Changing the side chains of a minibinder against deoxynucleoside monophosphate kinase

The starting design was a helical minibinder of 64 residues, with its first and third helices resting against a largely helical patch of deoxynucleoside monophosphate kinase from a Bacillota bacterium.

Target sequence: MSSGCLIFIMGRQRAGKDTAADYLVNYYGFRKLPLAKPVYEIACRLFGMVGKERGLLIDIGTKMREIDIDVFPKAVWREAIGSVQDADRTLTLPPQTRIVVPDTRFPNEWEFFKQRGGLGIRVVASQRIRATRPGYDAEFESDPTETSLDDAPADVVITNEGTYGTFYDALDRFMTQQVGLKRAR

Starting binder: MIAELVALNITDKDSAERFMERNAEMVAALESDDDDADGGEEGRRRLFFLLLSNLKEYVRALRQ

This is the structural model for those sequences.
Amino acid sequence: MSSGCLIFIMGRQRAGKDTAADYLVNYYGFRKLPLAKPVYEIACRLFGMVGKERGLLIDIGTKMREIDIDVFPKAVWREAIGSVQDADRTLTLPPQTRIVVPDTRFPNEWEFFKQRGGLGIRVVASQRIRATRPGYDAEFESDPTETSLDDAPADVVITNEGTYGTFYDALDRFMTQQVGLKRAR
Amino acid sequence: MIAELVALNITDKDSAERFMERNAEMVAALESDDDDADGGEEGRRRLFFLLLSNLKEYVRALRQ
């Protein structure tokens, strides 16, 4: 593999995006780089957020995107490359670099990563099942941060409504057959 | 913290430094540990979003 690999994950709240990302970290050597990292750092360090406050996070993120709609994927890409100057000049990752982005939410983020050779995973679970999972918030189910990518193309669609084993088997099939990477353990 | 936020939007170091200087009092207030100085958490939120508004206008001016 002459260049690195970026995988970005789409899906509704509590569909299993973090479970998928953590699996790639643990078994395929990926580094998890969330788009929301700068927003959480601001909320925690500047405002003392202890528990998740979705309203505050959305407000911060929305206002930062008003300055530059690509601010968050640029931050991910710059960290993945390790240099602001190099990141602004290239559409490919360094060799052996493996990045998973667990929280892709908007069409501009989808486009940004596709232009850089990213592969998209859509994780799907019915609302009934997602509503049983910790952290589900019915108030935000229709929010644009949850719905903006419902119709975006994905390189694979993986259903997370059964066991962890069936979910991980589907991820392994995608990784070995489409990405071309072997499970490390 | 605020300097890192500014750098996300302004890659020219001189321009980023000028923004920080123009907004030095606001930046100092936001990075202060004194929760009572700006009307508590709500005051800090107002000040932060005002800083973001200033940053938006500054970036717009740079791109003209």

On the binder's first helix, Leu5 lay against the target's Met64, Leu8 against Val71 and Ala75, and Asn9 against Ile67. From the third helix, Phe48 and Phe49 met the target around Ile60, while Leu52, Leu55, Lys56 and Val59 gathered around its Ile67. Salt bridges joined the binder's Glu4, Arg45 and Lys56 to the target's Arg45, Glu53 and Glu66, respectively.

All structures and binding effects here were computed, not measured, and may be mistaken. At each step, a script made substitutions in the running best, the top design up to that point.

The first step gave the binder R22M, which was predicted to make it bind better. Position 22 sat on the second helix, where neither arginine nor methionine made steady contact with the target, so the contacts did not explain the gain. R22M was carried forward.

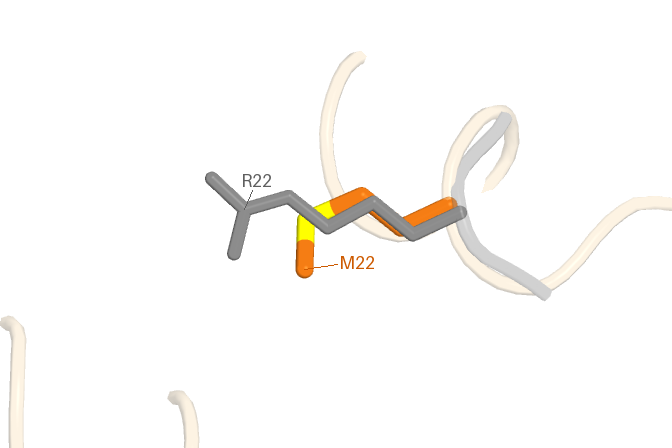
R22M, with no target residue near enough to draw; close-ups show the old side chain in gray, the new one in orange and target residues in blue. Here and below, any dashes link polar atoms that lie close in one sampled model; only those that persist from model to model count as bonds in the text.

Variant R45I/L55K had far lower predicted affinity than the running best. The binder's Arg45 had lain along the target's Phe47 and Leu56 and paired with Glu53, while Leu55 had covered Ile67. The variant could not be placed reliably on the target. Isoleucine cannot form a salt bridge, and lysine brings charge to a greasy contact, so either could have been responsible.

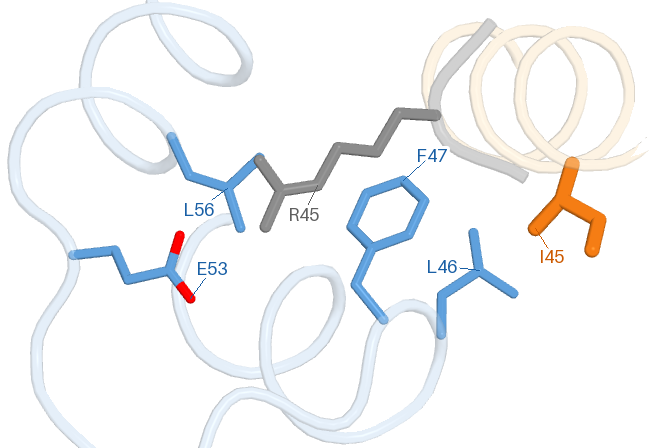
R45I laid onto the earlier design's pose, with the target's Leu46, Phe47, Glu53 and Leu56.

Predicted binding after I2L/E41V was on par with the running best. Both isoleucine and leucine at position 2 only grazed the target's Leu46. Valine removed the binder's Glu41 from beside the like-charged target Glu53, but found no lasting contact itself. Elsewhere, the binder's Leu5 picked up the target's Ile42, and its Lys56 lost the salt bridge to Glu66. The pair was not kept.

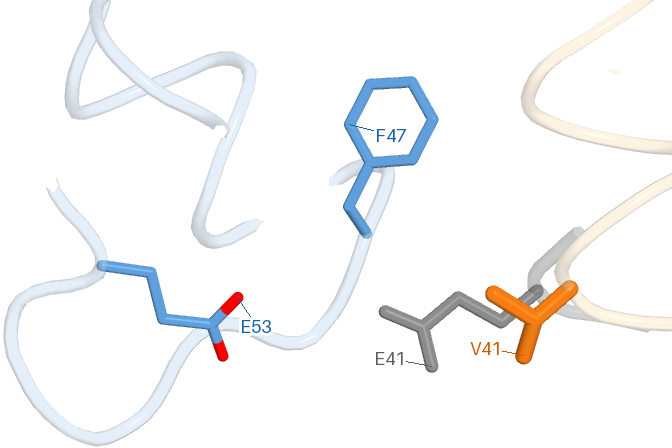
E41V, with the target's Phe47 and Glu53.

Grafting L30R/F48A onto the running best greatly loosened its modelled grip, leaving no dependable pose. The binder's Phe48 had nestled among the target's Ile42, Leu46, Phe47 and Ile60, a hydrophobic hollow that alanine is too small to fill. That seemed the likelier cause, since Leu30 only brushed the target's Leu46, though the new arginine could also have contributed.

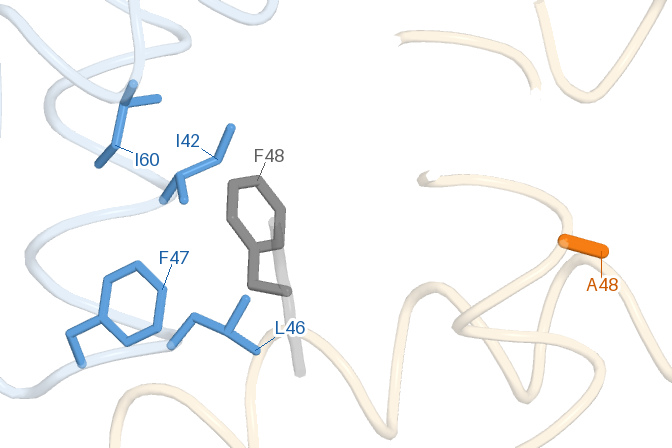
F48A laid onto the earlier design's pose, with the target's Ile42, Leu46, Phe47 and Ile60.

Given A7S, the binder was expected to bind about as well as before. Its Ala7, on the first helix, had made a backbone hydrogen bond to the target's Arg78, whereas serine hardly reached that residue. The bond apparently counted for little, and the running best stayed as it was.

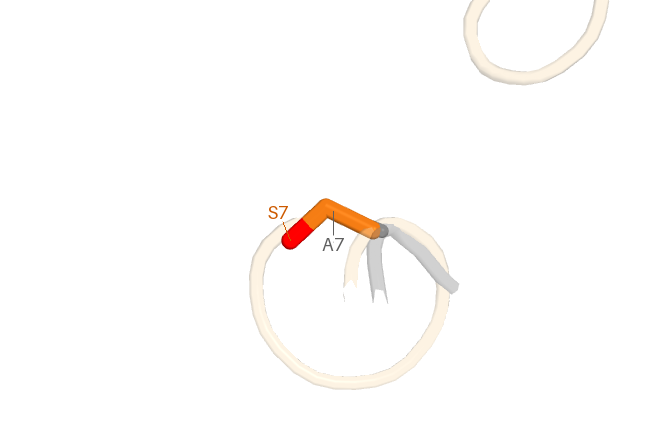
A7S, with no target residue close enough to be drawn.

For variant L52D, computed affinity fell far below that of the running best. The binder's Leu52 had rested on the target's Lys63 and Ile67, and with aspartate no convincing pose emerged. A nearby lysine might seem to invite an acid, but leucine probably suited the hydrocarbon stem of that lysine and the isoleucine beside it, where a short, charged side chain would be costly to bury.

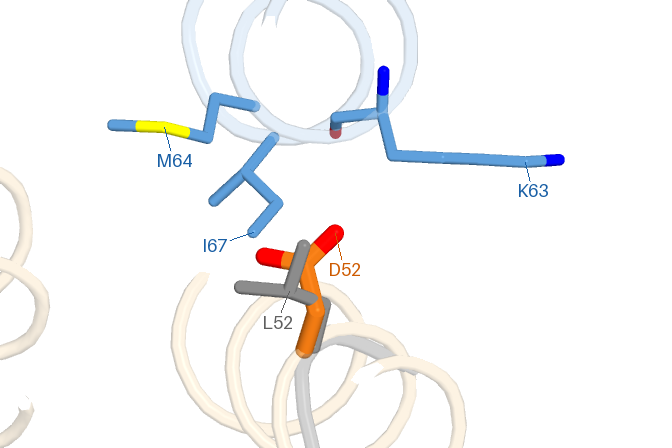
L52D laid onto the earlier design's pose, with the target's Lys63, Met64 and Ile67.

After L30M/F49Y, modelled binding was far worse than that of the running best. The binder's Phe49 had packed against the target's Asp59, Ile60 and Lys63, while Leu30 lay at the fringe. The variant's placement was uncertain. Tyrosine's extra hydroxyl may have lacked room or a hydrogen-bond partner, but its effect could not be separated from the methionine's.

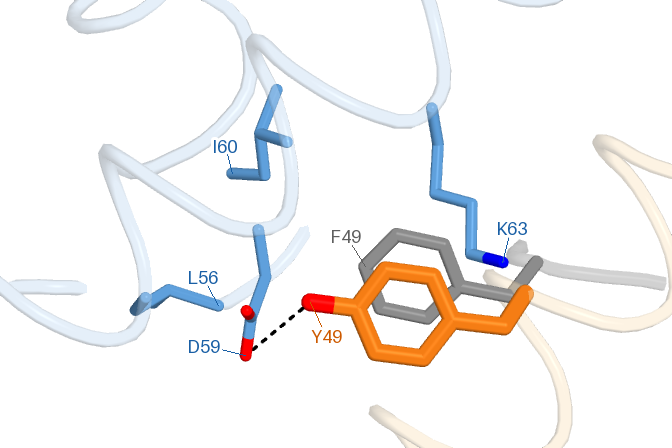
F49Y, with the target's Leu56, Asp59, Ile60 and Lys63.

Putting L52N into the running best sharply weakened its predicted hold. Where the binder's leucine had packed, asparagine only skimmed the target's Lys63, Met64 and Ile67. The binder's Arg45 also lost the target's Glu53 and Leu56, and its Phe49 lost Asp59. Since asparagine is neutral, charge was probably not the whole trouble with aspartate: both polar replacements gave up leucine's hydrophobic surface.

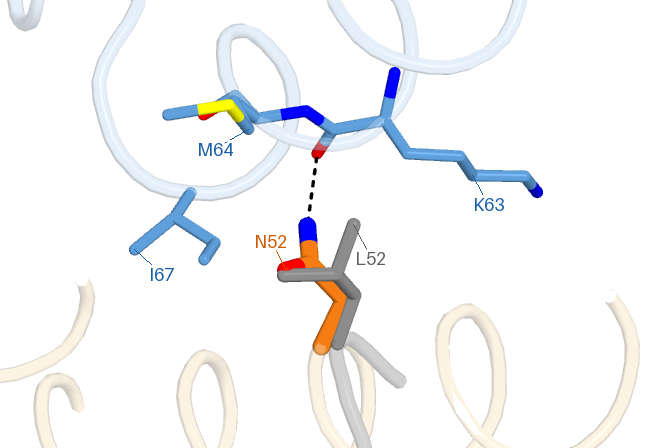
L52N, with the target's Lys63, Met64 and Ile67.

With L8K/L55K, the binder was predicted to bind far worse, and it had no trustworthy pose. Its Leu8 had covered the target's Val71 and Ala75 and made a backbone hydrogen bond to Arg78, while Leu55 had leaned on Ile67. Both substitutions put charge onto nonpolar contacts, with possible repulsion from Arg78 besides. L55K had also appeared alongside R45I, so it might have accounted for both losses.

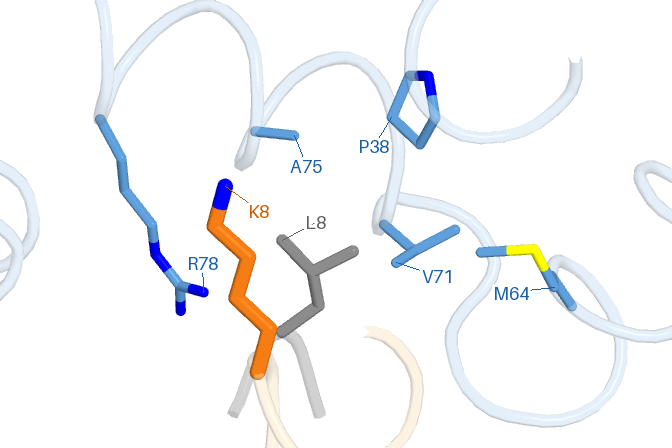
L8K laid onto the earlier design's pose, with the target's Pro38, Met64, Val71, Ala75 and Arg78.

Variant K56F came out far below the running best in predicted affinity. Like the binder's lysine, phenylalanine packed on the target's Glu66 and Ile67, but it could not pair with the glutamate's charge. This suggested that the spot preferred a flexible, positive side chain. The salt bridge may not have been the full explanation, however, because I2L/E41V had lost it at no evident net cost.

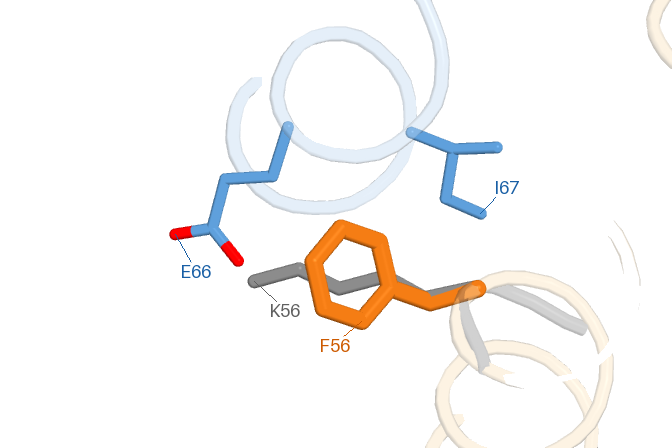
K56F, with the target's Glu66 and Ile67.

Binding after A7D/V59I was computed to be much worse than that of the running best. The binder's Asp7 kept the backbone hydrogen bond to the target's Arg78 without adding a salt bridge, and Ile59, though larger than valine, only grazed the target's Ile67. The binder's Arg44 gained packing on the target's Leu46, while its Glu4 lost the salt bridge to the target's Arg45. The binder may have shifted, but neither substitution could be singled out.

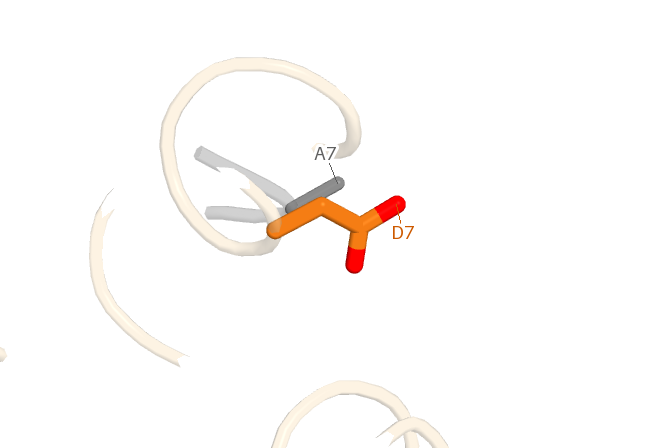
A7D, with no target residue close enough to be drawn.

Grafting A7S/N9F onto the running best greatly improved its predicted grip. The binder's Ser7 again made only glancing contact with the target's Arg78. At position 9, asparagine had touched just the target's Ile67, whereas phenylalanine spread across Met64, Ile67, Asp68 and Val71. Because A7S alone had made little difference, the credit most likely belonged to the ring, whose broad face suited this mostly hydrophobic surface. Both substitutions were carried forward.

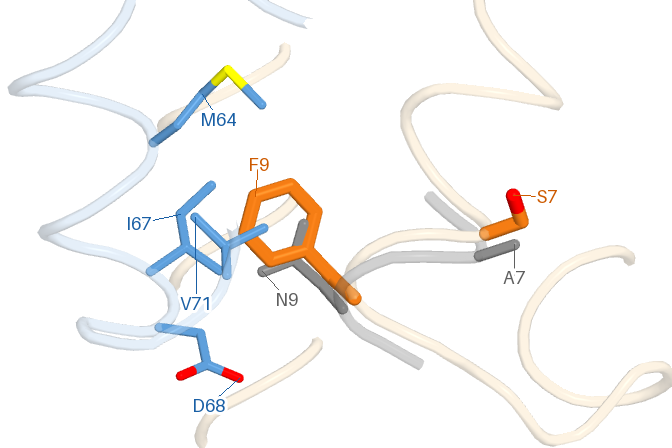
N9F, made together with A7S, with the target's Met64, Ile67, Asp68 and Val71.

Given M1L/F9V, this new running best was expected to bind worse. The binder's smaller Val9 kept the target's Ile67 and Val71 but no longer reached Met64 or Asp68. Leu1 stayed on the target's Arg45 and traded Ile42 for Leu46. The binder's Leu5 gained packing on the target's Ile42 and its Arg44 a hydrogen bond to the Leu46 backbone, but its Glu4 came near the like-charged target Glu41. The decline fitted a need for a broad side chain at position 9, although M1L could have shared the blame.

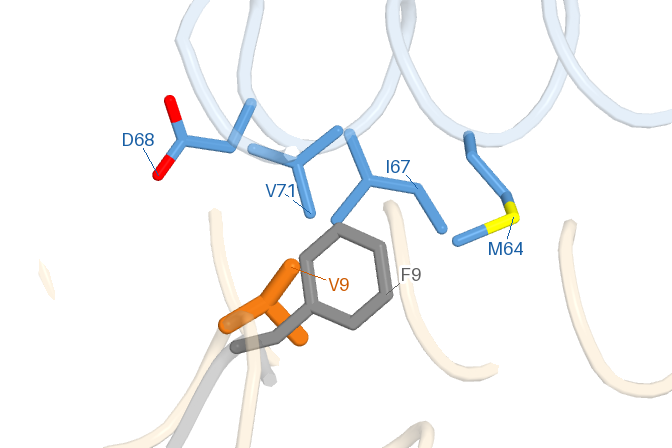
F9V, with the target's Met64, Ile67, Asp68 and Val71.

Variant E41A was similar to the running best in modelled affinity. Alanine removed the binder's negative charge near the target's Glu53 and made no steady contact. As with valine, relieving this apparent repulsion brought no benefit, perhaps because water already screened the charges. Glutamate stayed.

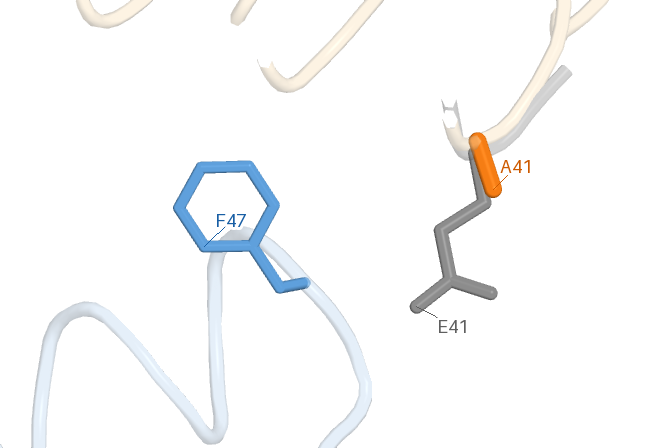
E41A, with the target's Phe47.

With E41M, predicted binding was again about level with the running best. The binder's methionine removed the same charge and also packed on the target's Phe47. Even this added contact made no clear difference, suggesting that position 41 contributed little, and the substitution was left out.

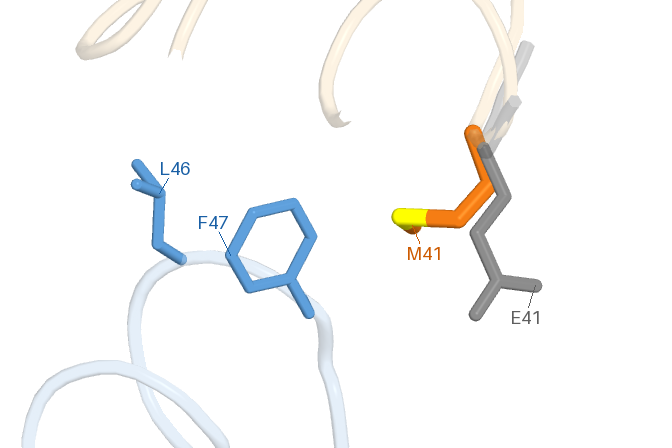
E41M, with the target's Leu46 and Phe47.

The best design overall carried A7S/N9F/R22M. It was predicted to bind far better than the start, with a confidently modelled interface.

Final binder: MIAELVSLFITDKDSAERFMEMNAEMVAALESDDDDADGGEEGRRRLFFLLLSNLKEYVRALRQ

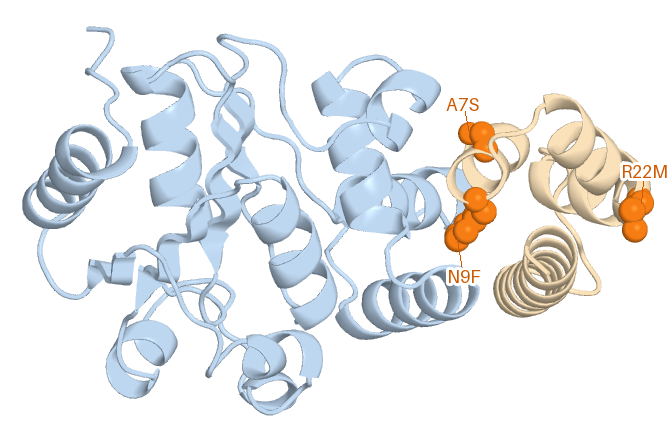
The whole final complex, with the target in pale blue, the binder in pale orange and the side chains that differ from the start as orange spheres.

Against this target, the predictions favored hydrophobic coverage bordered by salt bridges. The clearest preferences on the binder were a broad aromatic ring at position 9, spanning the target's Met64 to Val71, and leucine at 52, against its Ile67. They also favored keeping the binder's Phe48 and Phe49 around the target's Ile60, Leu8 on Val71, and Leu55 and Val59 on Ile67, though that evidence came only from paired substitutions. Long, positive side chains suited binder position 56, facing the target's Glu66, and probably 45, facing Glu53. Methionine was preferred at binder position 22 for no visible reason, while position 41 tolerated every replacement tried. The changes to avoid were putting polar or charged groups into the hydrophobic contacts, shrinking the aromatic side chains, and swapping the salt-bridging lysine for a greasy ring.